Designing a minibinder against 5-hmdU DNA kinase

The target is 5-hmdU DNA kinase, possibly a single domain of the full protein. Its binding site spans helices and loops and mixes nonpolar, polar and charged side chains. All structures and binding outcomes here are predicted by computation, not measured in a laboratory.

Target sequence: MAKQRVINIRGTSGSGKSTLIRRLVELYPEKEPVHVPDRKQPLFYKLRGDGLLPLSLLGHYETACGGCDTIPSMDRIYELVRERLAEGDSVLYEGLLISAEVNRAVALHTDGFDLTVVRLNTPLELCVDSVNQRRWAKNPDKPGVNPKNTEAKFKQTLATCKKLDAAGIPVVEADRDGAFHAIKQLLEA

Starting minibinder, 67 residues: NNIIVALLNGDLDTAEMLAAADVFVNYSRSELFKQLGVSDKEIGEKKLKKIRRRLVAFLSDEDADDD

The binder's second helix lies against target residues M74, L97, A100 to R104, and a helical stretch from N149 to Q156. Its fourth helix meets the target's D69, P72, L96 and L97, and the loop after it reaches the target's R134, R135, K138 and K153. Each round mutates the working design, meaning the best binder so far, and is judged against it.

Q: In round 1, what do L18R, R29Y and D61R do together?

A: The variant scores far below the working design. In the second helix, R18 trades leucine's contacts with target A152, K153 and Q156 for N149. In the third, Y29 keeps a backbone hydrogen bond to target D75. In the tail loop, R61 loses the salt bridge to target K153 and only grazes R135 and V145. Added positive charge probably suits this basic region poorly, but no single mutation can be blamed.

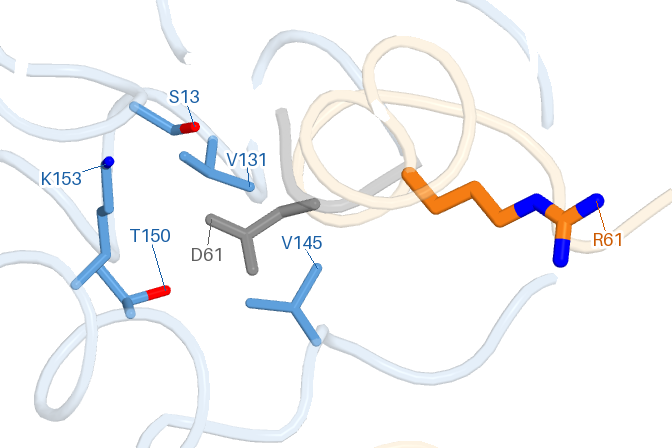
D61R is shown with the old side chain in gray, the new one in orange, and target S13, V131, V145, T150 and K153 in blue. Throughout, dashed lines are the polar contacts of just the one model drawn; the text follows the consensus of the predictions, so the two can differ.

Q: How does D61L, in the tail loop, fare in round 2?

A: It is a poorer predicted binder. Leucine keeps the contacts with target V131, V145 and R135 and also rests against T150 and K153, but it cannot form aspartate's salt bridge to K153. The charge pair seems worth more than the added packing.

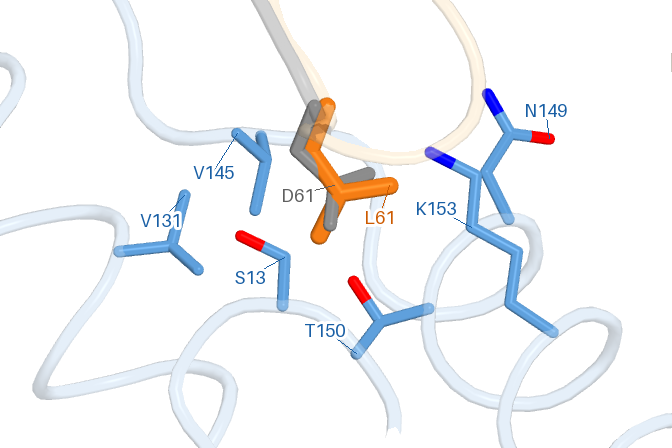
D61L is shown among target V131, V145, T150 and K153.

Q: Round 3 tries L59R in the fourth helix. What happens?

A: It is predicted to bind far worse. Leucine sits against target L96 and L97. Arginine still touches both and adds hydrogen bonds to target Q156, T157 and the L96 backbone. These probably fail to repay the cost of drawing a charge out of water and placing it beside two leucines.

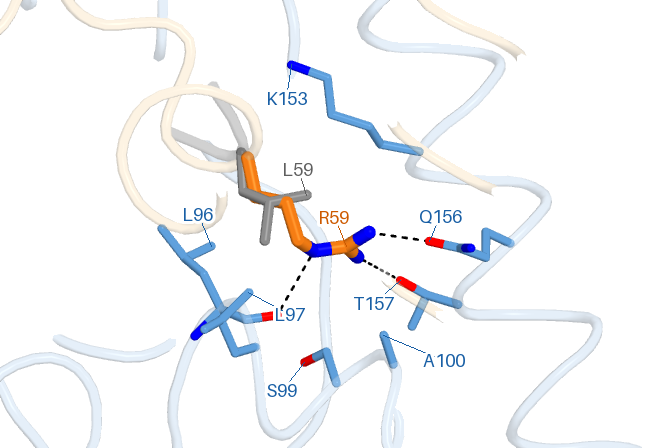
L59R appears with target L96, L97, Q156 and T157.

Q: What comes of F24I, in the second helix, in round 4?

A: The result is far inferior by the score. The phenylalanine ring leans on target L97, whereas isoleucine finds no lasting contact with the target. Both are hydrophobic, so reach and shape appear to matter here.

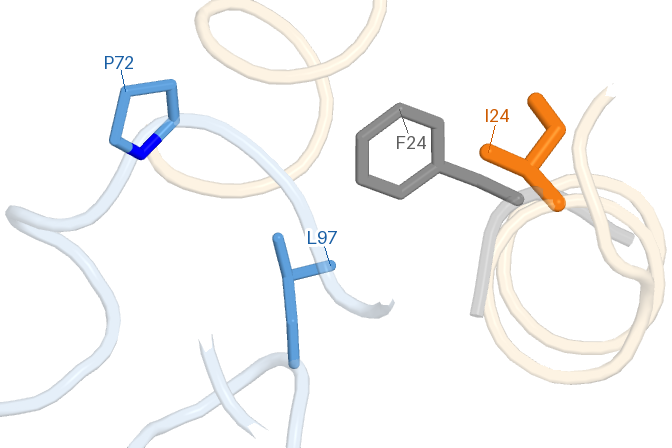
F24I is drawn with target P72 and L97.

Q: Round 5 makes L18K in the same helix. How does it compare?

A: It scores below the working design. Leucine packs against target A152, K153 and Q156, while lysine only brushes A152. Binder T14 also loses its hold on target N149, as it did in round 1. A positive side chain near target K153 is a plausible cause.

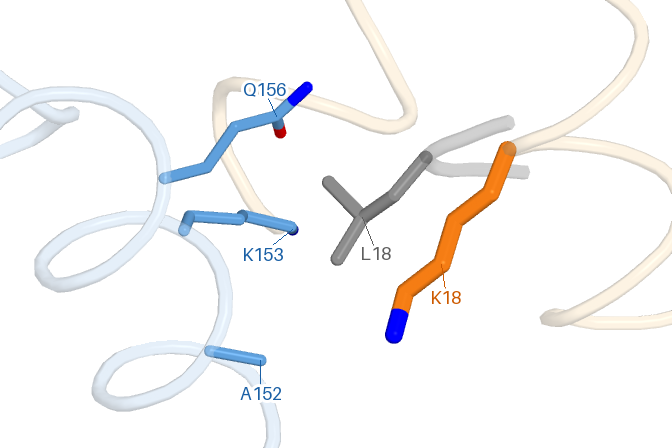
L18K is shown beside target A152, K153 and Q156.

Q: What is the effect of V25H, also in the second helix, in round 6?

A: The variant is a far poorer predicted binder. Valine nestles among target M74, L97, A100 and E101, with a backbone hydrogen bond to R104. The larger, more polar histidine may not fit, but the variant cannot be placed reliably, so its contacts are unknown.

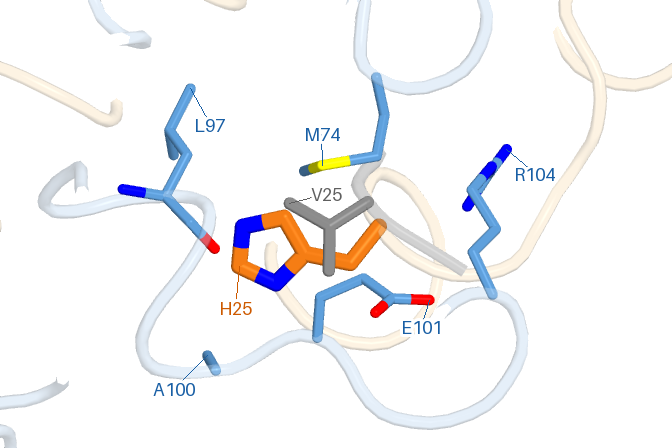
V25H appears with target M74, L97, A100, E101 and R104.

Q: Where does L59D leave the binder in round 7?

A: It scores far below the working design. No dependable binding arrangement emerges to show what replaces leucine's contacts with target L96 and L97. A short, charged side chain is presumably a poor partner for that nonpolar pair.

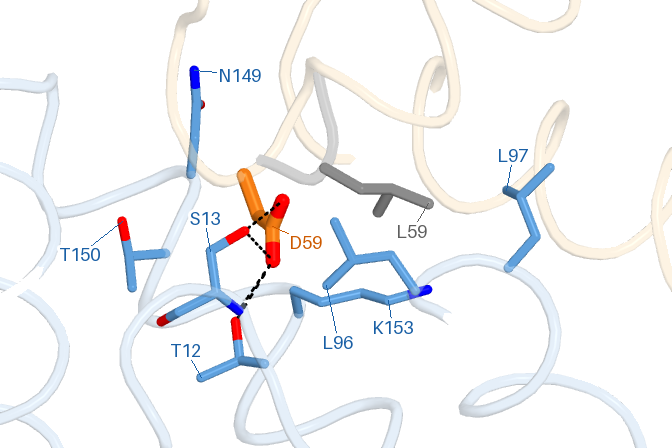
L59D is drawn with target S13, L96, L97 and K153.

Q: Round 8 places A21I in the second helix. What follows?

A: It is superior by the score and becomes the working design. Alanine has no consistent target contact, while isoleucine lightly touches target L97, A100 and Q156. Binder S60 loses its backbone hydrogen bond to target S13. The larger nonpolar side chain may fill spare room, although such light contacts explain the gain only partly.

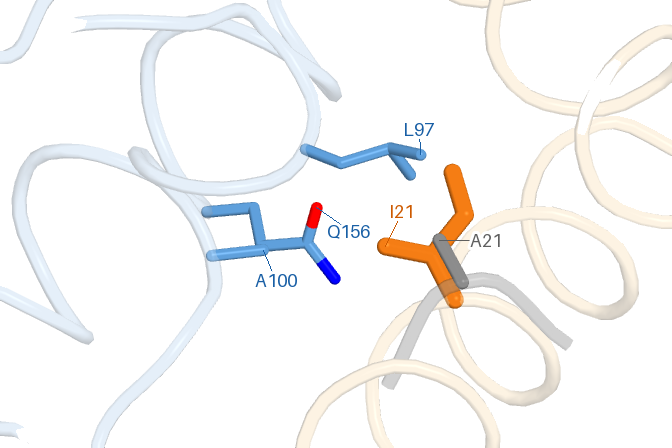
A21I is shown with target L97, A100 and Q156.

Q: How do R52N, V56W and L59V, all in the fourth helix, fare in round 9?

A: Together they are predicted to bind worse than the working design, which now carries A21I. N52 keeps a hydrogen bond to the target's D69 backbone and packing on P72, but loses arginine's bond to the P72 backbone and its contact with L97. W56 exchanges target L97 for C65, while V59 keeps leucine's partners. Thinner coverage of target L97 may be responsible, though the mutations are not tested separately.

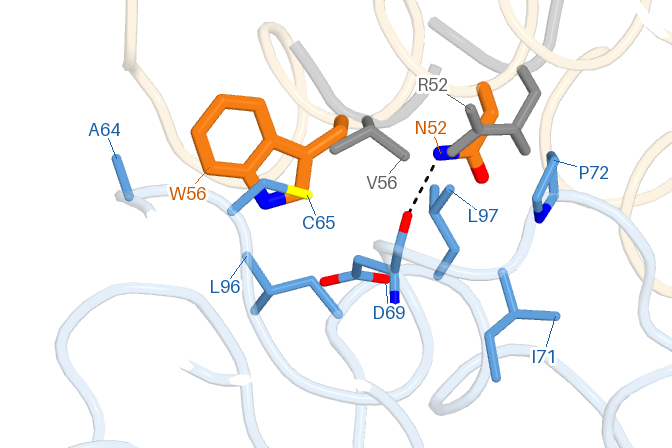
R52N and V56W appear with target C65, D69, P72 and L97.

Q: What does V25A do in round 10?

A: It scores about level with the working design, which keeps valine. Alanine gives up target M74 and L97 but retains A100, E101 and the backbone hydrogen bond to R104. Some of valine's packing therefore seems dispensable.

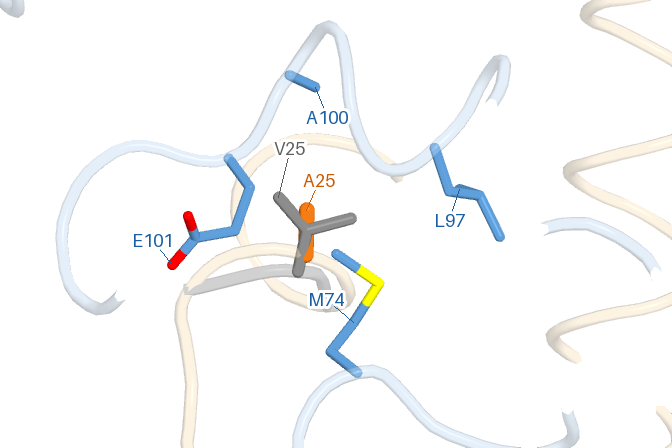
V25A is drawn among target M74, L97, A100 and E101.

Q: Round 11 combines R29Y, R52P and L55I. What is the outcome?

A: The combination is far inferior by the score. Y29 loses the backbone hydrogen bond to target D75. P52 only skims target P72, without arginine's hydrogen bonds or L97 contact, while I55 still meets L97. Proline lacks a backbone amide hydrogen and may distort the fourth helix, making it a likely but unproven cause.

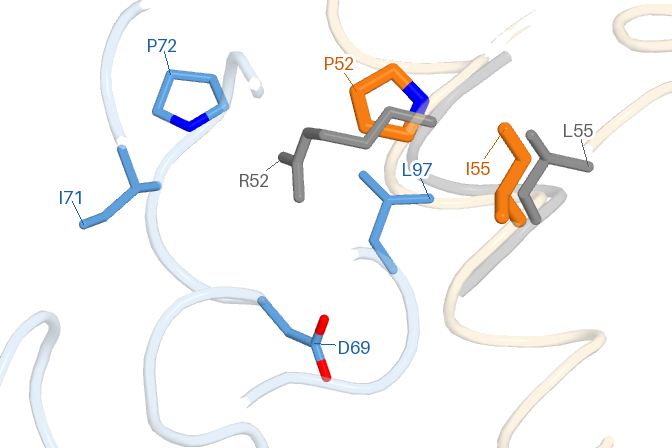
R52P and L55I are shown with target D69, I71, P72 and L97.

Q: How does L55D, in the fourth helix, compare in round 12?

A: It is predicted to bind far worse. Leucine lies against target L97, and the aspartate variant yields no trustworthy placement. Replacing a hydrophobic partner of L97 with a charge is the likely problem.

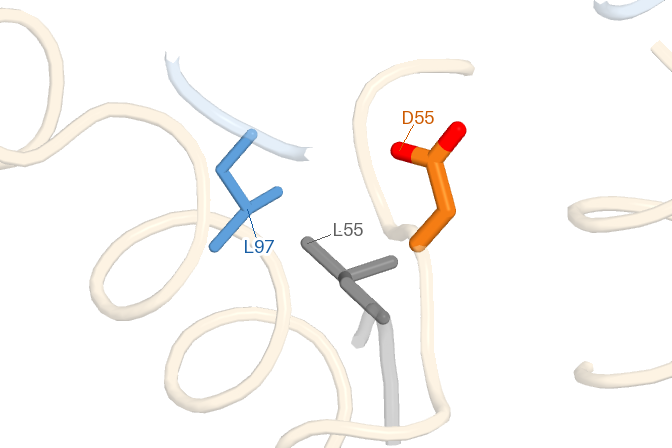
L55D, laid onto the earlier design's pose, is shown beside target L97.

Q: What happens with L59E in round 13?

A: The variant scores far below the working design. Leucine touches target L96, L97 and K153, but glutamate keeps only L96. Arginine, aspartate and glutamate have all fared badly here, which suggests that this spot disfavors charge of either sign.

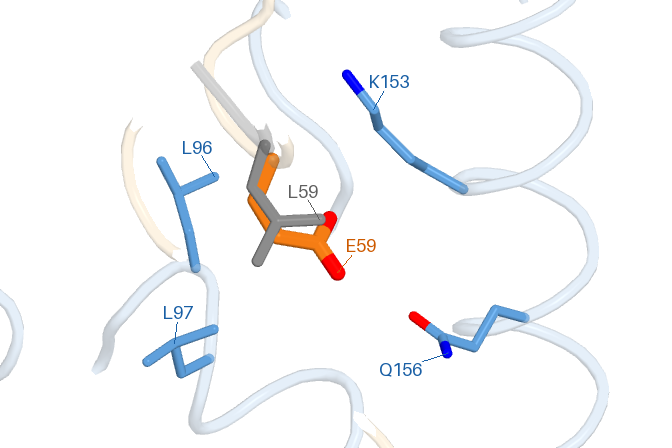
L59E appears with target L96, L97, K153 and Q156.

Q: Round 14 tries V25Q. How does it fare?

A: It is a much poorer predicted binder. Glutamine gains a hydrogen bond to the target's L97 backbone but loses valine's packing with M74 and E101. Taken with histidine and alanine, this points to a preference for a small, nonpolar side chain.

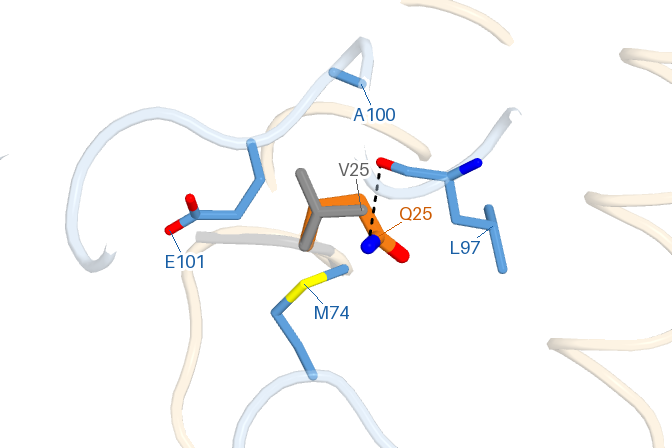
V25Q is drawn with target M74, L97, A100 and E101.

Q: In round 15, what do L18I, R52H and D66E do together?

A: The variant scores above the working design, and all three mutations are kept. I18 preserves leucine's contacts with target A152, K153 and Q156. H52 still bonds to the target's D69 backbone and rests on P72 and L97, though the bond to the P72 backbone goes. In the tail, E66 grazes target K142, where aspartate had no regular partner. Elsewhere, binder K49 meets target P72, binder F58 meets target N149, and the binder's L59 backbone bonds to target S13. The gain may come from several small adjustments and cannot be assigned to one mutation.

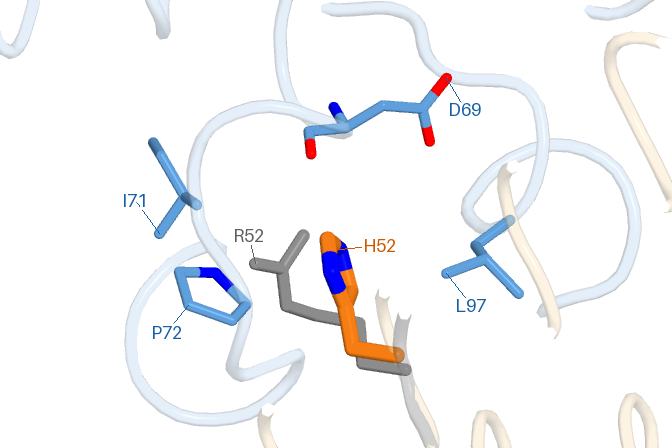
R52H is shown with target D69, I71, P72 and L97.

The best design overall carries L18I, A21I, R52H and D66E. It is predicted to bind far better than the starting design, and its interface is modelled with confidence.

Final sequence: NNIIVALLNGDLDTAEMIAAIDVFVNYSRSELFKQLGVSDKEIGEKKLKKIHRRLVAFLSDEDADED

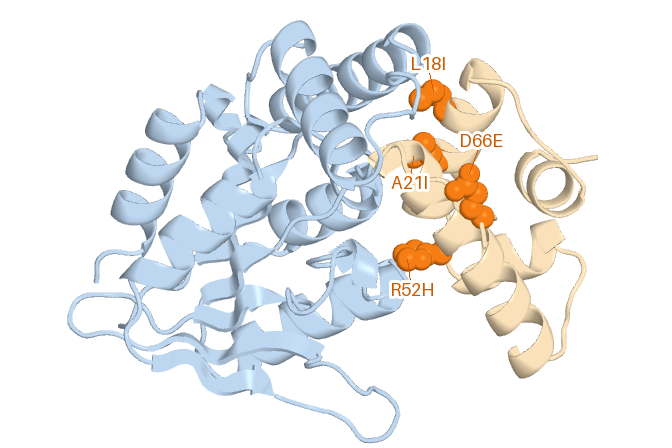
The whole final complex is shown with the target in pale blue, the binder in pale orange, and the side chains that differ from the start as orange spheres.

For this target, the predictions favor a nonpolar face built around its L96 and L97. On the binder, that means phenylalanine at 24, leucine at 55 and 59, valine at 56, and a small side chain such as valine or alanine at 25. Isoleucine is preferred to alanine at 21, and leucine or isoleucine at 18 suits the target's A152, K153 and Q156.

Around that face, the favored designs have histidine or arginine at binder position 52, reaching target D69, P72 and L97, and an acidic tail in which binder D61 pairs with target K153. The predictions argue against charge at binder position 59, aspartate at 55, lysine at 18, larger polar residues at 25, isoleucine at 24 and loss of the acid at 61. Proline at 52 is also suspect, though it is tested only in combination. Extra hydrogen bonds do not appear to compensate for putting polar side chains into the nonpolar center.